User: The target is a DUF6150 family protein from Alteromonadaceae.

Target sequence: MRVFQTFNQGEAHYIAYITQDVSQADLCVYITKNQGLAYGENRWFITNNKTQTDKTLFFGSRGSAQLVVCFVNSPALAGWQRNHPLQGKLCRF

Starting antibody Fv: VH: EVQLVQSGPELKKPGASVKVSCKASGYTSTNAIINWVRQAPGQGLEWMGWIDTGTGKTTYADDFKGRFVFSLDTSVSTAYLQISSLKAEDTAVYYCEREDDYINWGQGTLVTVSS VL: DIQVTQSPSSLSASVGDRVTITCITSTDIGTNLNWYQQKPGKVPKLLISGTKFLEPGVPSRFSGSGSGTDFTLTISSLQPEDVATYYCLQVENLPRTFGQGTKVEIK

Folding the sequences together gives this model.
């Protein structure tokens, strides 16, 4: 998923909370440096260039977040940790 | 920057087994997905499946469930493809492809199955 | 499984010609399609990822476009070193599926 990081909550498709604790995450995400390999829901390319992105995210508080994410250091560790309403729908409109 | 070196060509009889190795070096990351790709002589590319180097989890395409087994030895940064009960139709070049932030191919391993 | 139909299966063109290769998928895959080049006797090489993103070192005469089910690889001006078989690969769903390939030759 190619993600535009916004600092304007009102334009975001989703609000996400970043946790360091994998046991609290809904989704573990691998951040890739290659936007062409950012396919599926579990691999993200994050950019401030809005014109080539699938979704706009605001990284905010846990209380406002629709999604709790934990960033992982391998695509092997990426994936949904539990059933979630956004599973299968995160990259789609 | 990652280099993949596969084991040398294999000549086997039907019913034998073969184990192809795919050794990685030059890592800046420890974990990736290793795809296995088959190419029969004069034919196109065929995705066989993958192994996740972090979890050891495997996924096989339907045609490769059974006689084809992916495995890892992480102590030597090596992925393996084992083919049991070899058939003449298994004659092909077998590629490993490492997938992290980059795509890197092994040089391929020719497996020939002939009476 | 997602079927990927690649066309043409082969083509012959002159140096400097514009070459177009097409992949059509049986279901919507968004932009999750890669293009590979395999020169004769060589290993495959990733050219384009995510439909349109050129890999480092790939000449700018290569471009990709499309979304959903219809995808195109374009070589704007064919060069002698572009003689190869080109493959698309859908990476939206498991199992991943290659197109059958397009062999490009010089007249």
């Amino acid at each position: 998923m190619r993600v535009f990081q916004t600092f304007n909550q009102g334009e975001a498709h989703y609000i996400a909370y970043i946790t360091q604790d994998v046991s609290q995450a809904d989704l573990c995400v691998y951040i890739t440096k290659n936007q062409g390999l950012a396919y599926g829901e579990n691999r993200w390319f994050i950019t401030n260039n809005k014109t080539q992105t699938d979704k706009t995210l605001f990284f905010g508080s846990r209380g406002s977040a629709q999604l709790v994410v934990c960033f992982v250091n391998s695509p092997a560790l990426a994936g949904w940790q539990r059933n979630h309403p956004l599973q299968g729908k995160l990259c789609r409109f | 920057e990652v280099q993949l070196v596969q084991s040398g060509p294999e000549l086997k009889k039907p019913g034998a087994s073969v184990k192809v190795s795919c050794k990685a070096s030059g890592y800046t990351s420890t974990n990736a997905i290793i795809n296995w790709v088959r190419q029969a002589p004069g034919q196109g590319l065929e995705w066989m499946g993958w192994i996740d180097t972090g979890t050891g989890k495997t996924t096989y395409a339907d045609d490769f469930k059974g006689r084809f087994v992916f495995s890892l030895d992480t102590s030597v940064s090596t992925a393996y493809l084992q083919i049991s009960s070899l058939k003449a139709e298994d004659t092909a070049v077998y590629y490993c492809e490492r997938e992290d932030d980059y795509i890197n191919w092994g040089q391929g391993t020719l497996v020939t199955v002939s009476s | 499984d997602i079927q990927v139909t690649q066309s043409p299966s082969s083509l012959s063109a002159s140096v400097g010609d514009r070459v177009t290769i097409t992949c059509i998928t049986s279901t919507d895959i968004g932009t999750n399609l890669n293009w590979y080049q395999q020169k004769p006797g060589k290993v495959p090489k990733l050219l384009i990822s995510g439909t349109k993103f050129l890999e480092p070192g790939v000449p700018s005469r290569f471009s990709g476009s499309g979304s959903g089910t219809d995808f195109t690889l374009t070589i704007s001006s064919l060069q002698p070193e572009d003689v190869a078989t080109y493959y698309c690969l859908q990476v939206e769903n498991l199992p991943r599926t290659f197109g059958q390939g397009t062999k490009v030759e010089i007249k």

Expert: All structures and outcomes here are computed rather than measured, with each substitution's effect inferred from a prediction of the interface.

User: Numbering each chain sequentially, is predicted binding lower or higher after Y to E at heavy-chain position 102?

Expert: Essentially the same, so the starting design remains the current lead. Tyrosine and glutamate at this CDR-H3 position both only graze target L37, so the ring probably contributes little. Light-chain T31 loses its hydrogen bond to target R2 without evident cost.

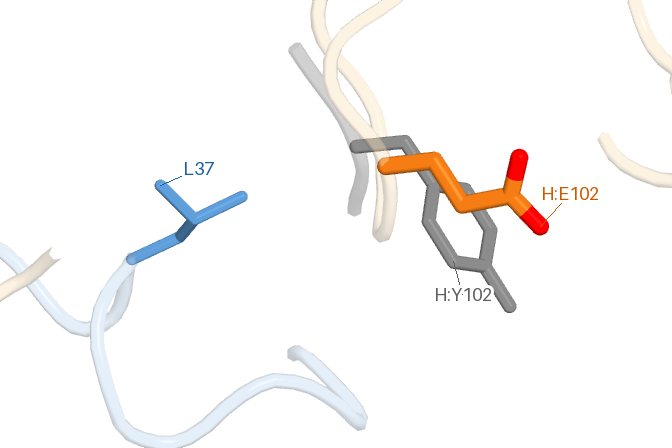
Heavy-chain Y to E at position 102 beside target L37, with the old side chain gray, the new one orange and target residues blue. The close-ups each come from a single predicted structure, whose polar contacts are dashed; only those that persist from model to model count as bonds in the text.

User: Tighter or looser modelled binding after D to L at heavy-chain position 101?

Expert: Much looser, and the variant is dropped. This CDR-H3 aspartate rests against target T32 and K33 and hydrogen-bonds to T32 and the K33 backbone, while its own backbone bonds to target N34. Leucine cannot hydrogen-bond through its side chain, which may explain why the variant has no reliable placement.

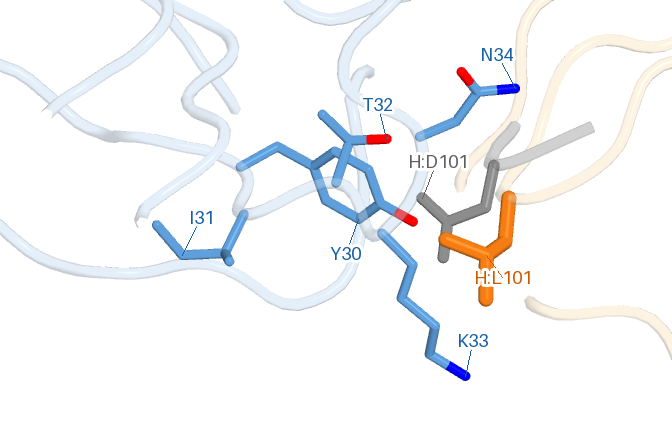
Heavy-chain D to L at position 101, overlaid on the earlier pose near target T32, K33 and N34.

User: In which direction does D to S at heavy-chain position 52 push predicted binding?

Expert: It stays put, as does the current lead. The CDR-H2 aspartate lies against target A76, which serine hardly reaches. Meanwhile, the backbone of heavy-chain N31 gains a hydrogen bond to target S74, possibly offsetting that loss.

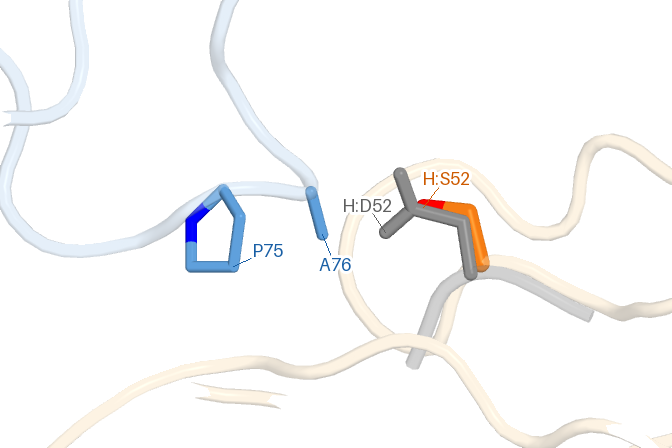
Heavy-chain D to S at position 52, with target P75 and A76.

User: Is A to F at heavy-chain position 32 expected to strengthen or weaken the complex?

Expert: Neither, so alanine stays. Neither side chain makes lasting contact with the target from this CDR-H1 position, so the added ring apparently finds nothing to grip.

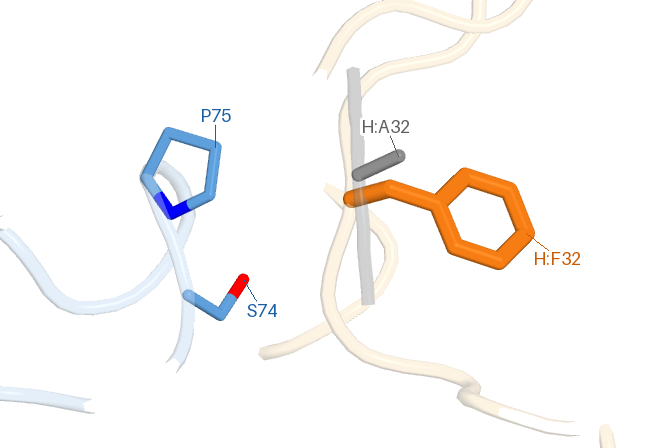
Heavy-chain A to F at position 32, with target S74 and P75.

User: What does D to Q at heavy-chain position 101 do to computed affinity?

Expert: It reduces it, and aspartate is kept. The contacts with target T32, K33 and N34 give way to an uncertain pose. Glutamine can hydrogen-bond and costs less than leucine, but it is longer than aspartate and uncharged. That suggests the site favors aspartate's short reach, its charge or both.

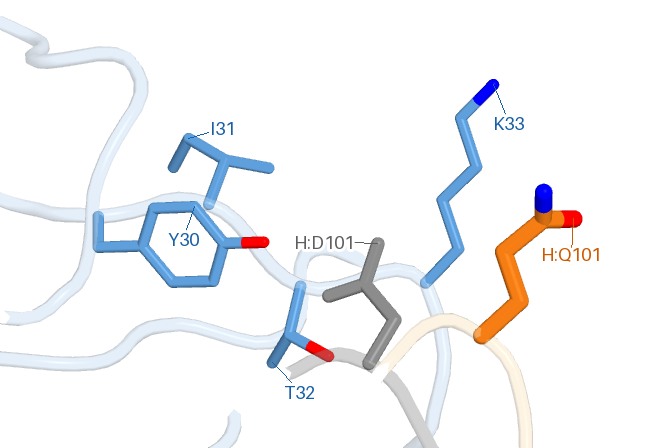
Heavy-chain D to Q at position 101, with target Y30, I31, T32 and K33.

User: Is predicted binding lower or higher after V to P at light-chain position 91?

Expert: Higher, and this variant becomes the current lead. Proline sits against target Y39, as valine does. Nearby, light-chain E92 gains contact with target G40, while light-chain R96 stops leaning on Y39. Proline restricts the backbone and pairs well with aromatic rings, so it may hold CDR-L3 in a more suitable shape.

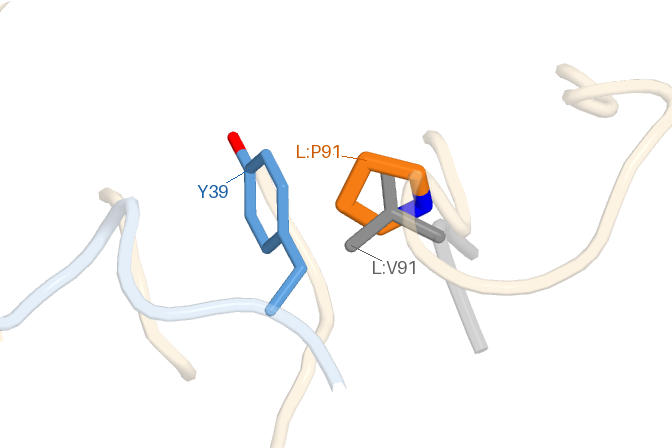
Light-chain V to P at position 91, beside target Y39.

User: Tighter or looser modelled binding after F to L at light-chain position 53?

Expert: Looser, so phenylalanine stays. Its ring, in CDR-L2, lies across target R2, Q35 and G36, whereas the leucine variant cannot be placed with confidence. Leucine is also hydrophobic, so the ring's broad, flat face is probably what matters.

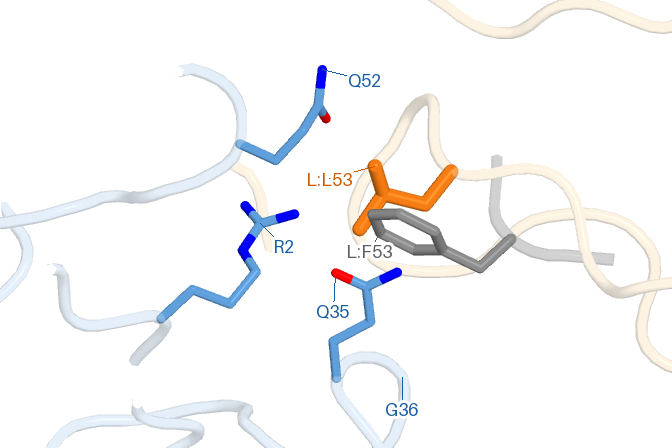
Light-chain F to L at position 53, with target R2, Q35, G36 and Q52.

User: In which direction does E to Q at light-chain position 55 push predicted binding?

Expert: Downward, and the current lead stands. This CDR-L2 glutamate only brushes target N34, and glutamine brushes Q35 and G36 as well. Elsewhere, light-chain D28 gains a salt bridge to target R92, light-chain F53 meets target Q52, and heavy-chain I33 meets target A76. However, light-chain T31 loses its hydrogen bond to target R2, and light-chain G50 loses its backbone bond to target G36. Glutamate may therefore help indirectly, by keeping the loop aligned.

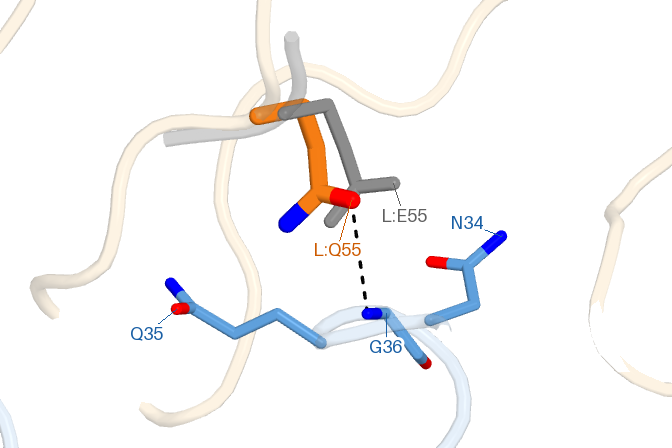
Light-chain E to Q at position 55 near target N34, Q35 and G36, with the old binder overlaid on the new pose.

User: Are I to L at heavy-chain position 103 and G to E at light-chain position 50 together expected to strengthen or weaken the complex?

Expert: They are predicted to weaken it, and neither is kept. In the current lead, the CDR-H3 isoleucine touches target L37 and the CDR-L2 glycine bonds backbone to backbone with target G36. The variant has no dependable pose. Glutamate could crowd that close approach, or leucine could fit L37 less well, but the effects cannot be separated.

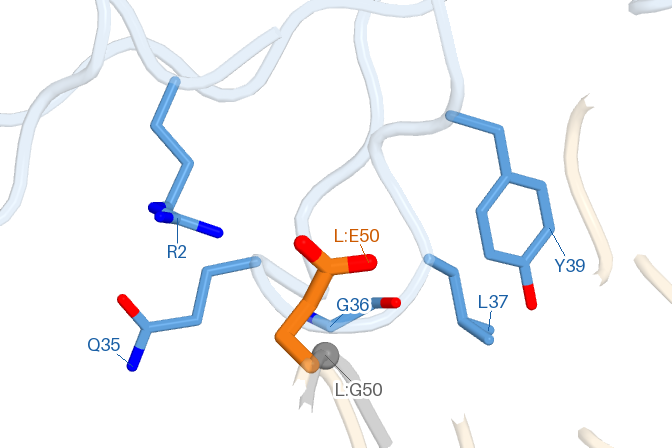
Light-chain G to E at position 50, overlaid on the earlier pose near target Q35, G36 and L37.

User: What do F to R at light-chain position 53 and E to I at light-chain position 55 do to computed affinity?

Expert: They reduce it, so both are discarded. Arginine forms a salt bridge with target D54 and a hydrogen bond to the target Q35 backbone, but presses against the like-charged target R2. Isoleucine settles on target G36.

The pose shifts, adding contacts with target G40, A76 and R92, while light-chain S49 and G50 lose hold of G36 and light-chain T31 loses its bond to R2. Charge repulsion and the displaced loop are plausible causes, though neither substitution is isolated.

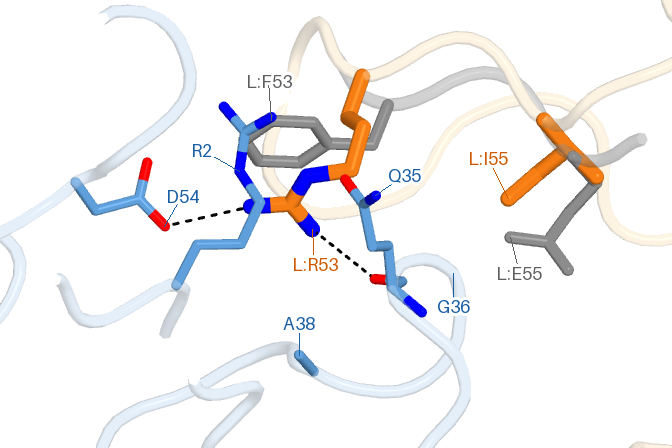
Light-chain F to R at position 53 and E to I at position 55 near target R2, Q35, G36 and D54, with the old binder overlaid on the new pose.

User: Is predicted binding lower or higher after T to Q at light-chain position 31?

Expert: Essentially the same, and threonine stays. It hydrogen-bonds from CDR-L1 to target R2, which glutamine only skims. As in the first variant, that bond appears dispensable.

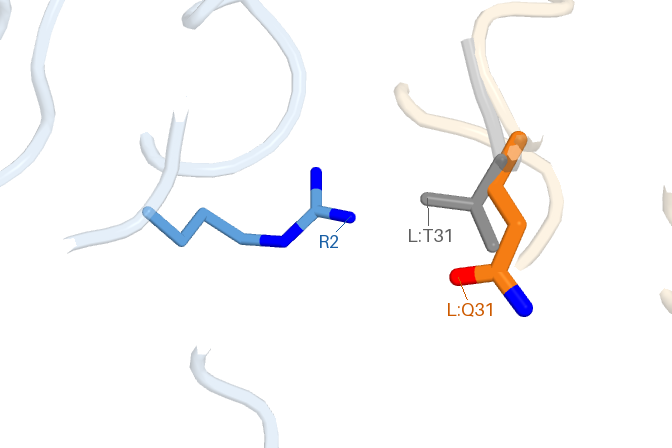
Light-chain T to Q at position 31, beside target R2.

User: Tighter or looser modelled binding after N to S at light-chain position 32?

Expert: Tighter, and this becomes the current lead, with light-chain P91 carried along. The CDR-L1 asparagine lightly touches target A38, Y39 and G40, and serine just the latter two. These contacts do not explain the gain, though a smaller side chain may leave the target loop more room.

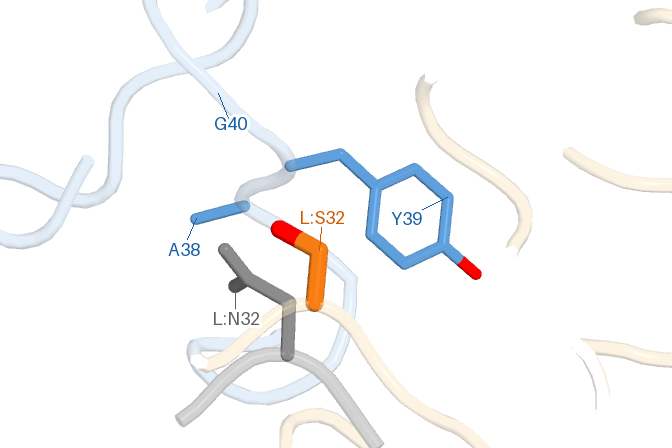
Light-chain N to S at position 32, with target A38, Y39 and G40.

User: In which direction does D to K at heavy-chain position 52 push predicted binding?

Expert: Downward, so aspartate remains. In the current lead it hydrogen-bonds to target S74 and rests on A76, and lysine keeps only the A76 contact. Heavy-chain N31 picks up target S74 and L77, while heavy-chain T55 loses L77. Since serine is tolerated earlier, lysine's length or positive charge is a likelier problem than the missing acid.

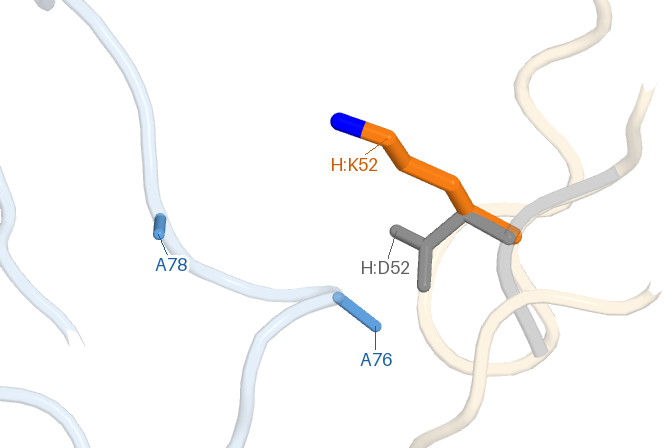
Heavy-chain D to K at position 52 near target A76 and A78, with the old binder overlaid on the new pose.

User: Are I to L at heavy-chain position 33 and K to L at heavy-chain position 57 together expected to strengthen or weaken the complex?

Expert: They are predicted to strengthen it, and both join the current lead. In CDR-H1, isoleucine contacts target P75 and A76, while leucine keeps only P75. In CDR-H2, leucine covers A76, where lysine has no steady contact. Heavy-chain N31 also lies against target S74 and hydrogen-bonds to it, and heavy-chain D52 bonds to the A76 backbone. Nonpolar side chains plausibly suit this small hydrophobic helix, but the credit belongs to the pair.

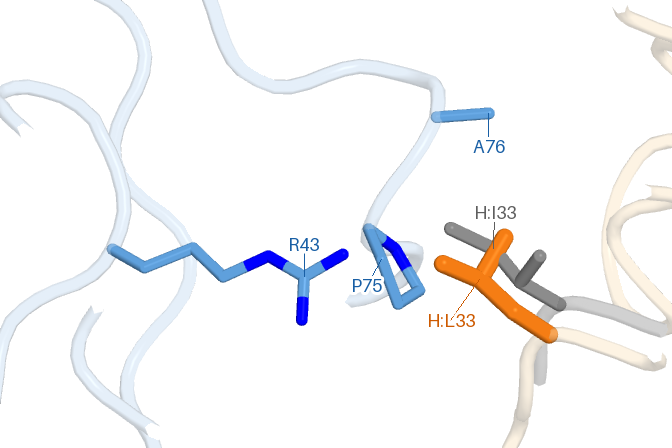
Heavy-chain I to L at position 33, with target R43, P75 and A76.

User: What does F to S at light-chain position 53 do to computed affinity?

Expert: It reduces it, and phenylalanine is retained. The ring spans target R2, Q35 and G36, while serine scarcely reaches G36. Together with the leucine result, this points to a need for a broad aromatic surface.

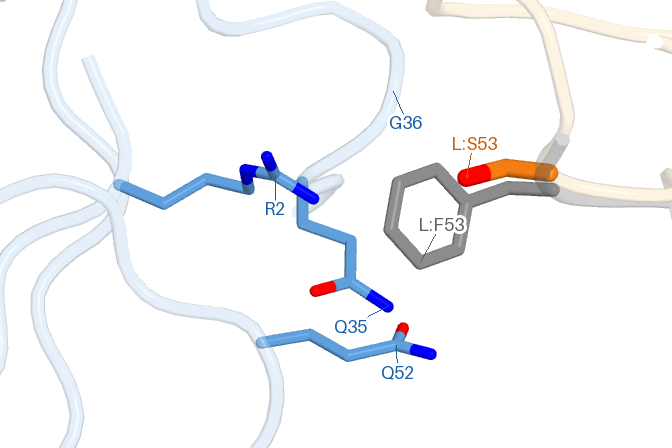
Light-chain F to S at position 53, with target R2, Q35, G36 and Q52.

User: Is predicted binding lower or higher after P to W at light-chain position 91?

Expert: Much lower, so proline stays. It nestles against target Y39, whereas the tryptophan variant finds no convincing pose. Valine and proline both fit here, so tryptophan is probably too bulky.

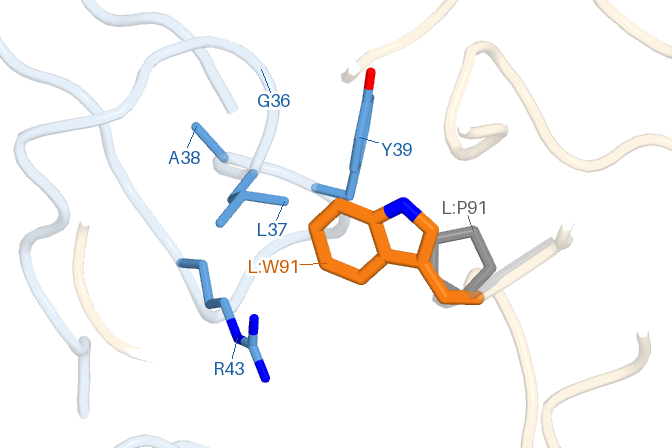
Light-chain P to W at position 91, with target L37, A38, Y39 and R43.

User: Which design comes out best overall?

Expert: The current lead, carrying I to L at position 33 and K to L at position 57 in the heavy chain, and N to S at position 32 and V to P at position 91 in the light chain. It is predicted to bind far better than the start, with moderate confidence in the interface.

Final design: VH: EVQLVQSGPELKKPGASVKVSCKASGYTSTNALINWVRQAPGQGLEWMGWIDTGTGLTTYADDFKGRFVFSLDTSVSTAYLQISSLKAEDTAVYYCEREDDYINWGQGTLVTVSS VL: DIQVTQSPSSLSASVGDRVTITCITSTDIGTSLNWYQQKPGKVPKLLISGTKFLEPGVPSRFSGSGSGTDFTLTISSLQPEDVATYYCLQPENLPRTFGQGTKVEIK

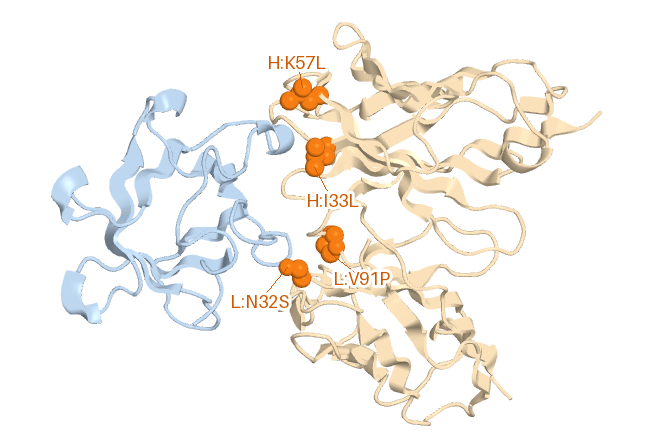
The whole final complex, with the target pale blue, the binder pale orange and side chains that differ from the start as orange spheres.

User: What does this target want from a binder?

Expert: The predictions favor close complementarity along target T32 to G40. That means a short, acidic hydrogen-bonding residue at heavy-chain 101, an aromatic ring at light-chain 53, and compact side chains near target Y39, namely light-chain P91 and S32. They also favor keeping light-chain E55, along with the pairing of light-chain G50 against target G36 and heavy-chain I103 against target L37. Heavy-chain E99 forms a salt bridge with target R43, though no variant tests it.

At target S74 to L77, they favor heavy-chain L33 and L57 together, supported by hydrogen bonds from heavy-chain N31 and D52.

They argue against great bulk at light-chain 91, lysine at heavy-chain 52, losing heavy-chain D101 or light-chain F53, and trading the backbone bond to target G36 for new contacts elsewhere.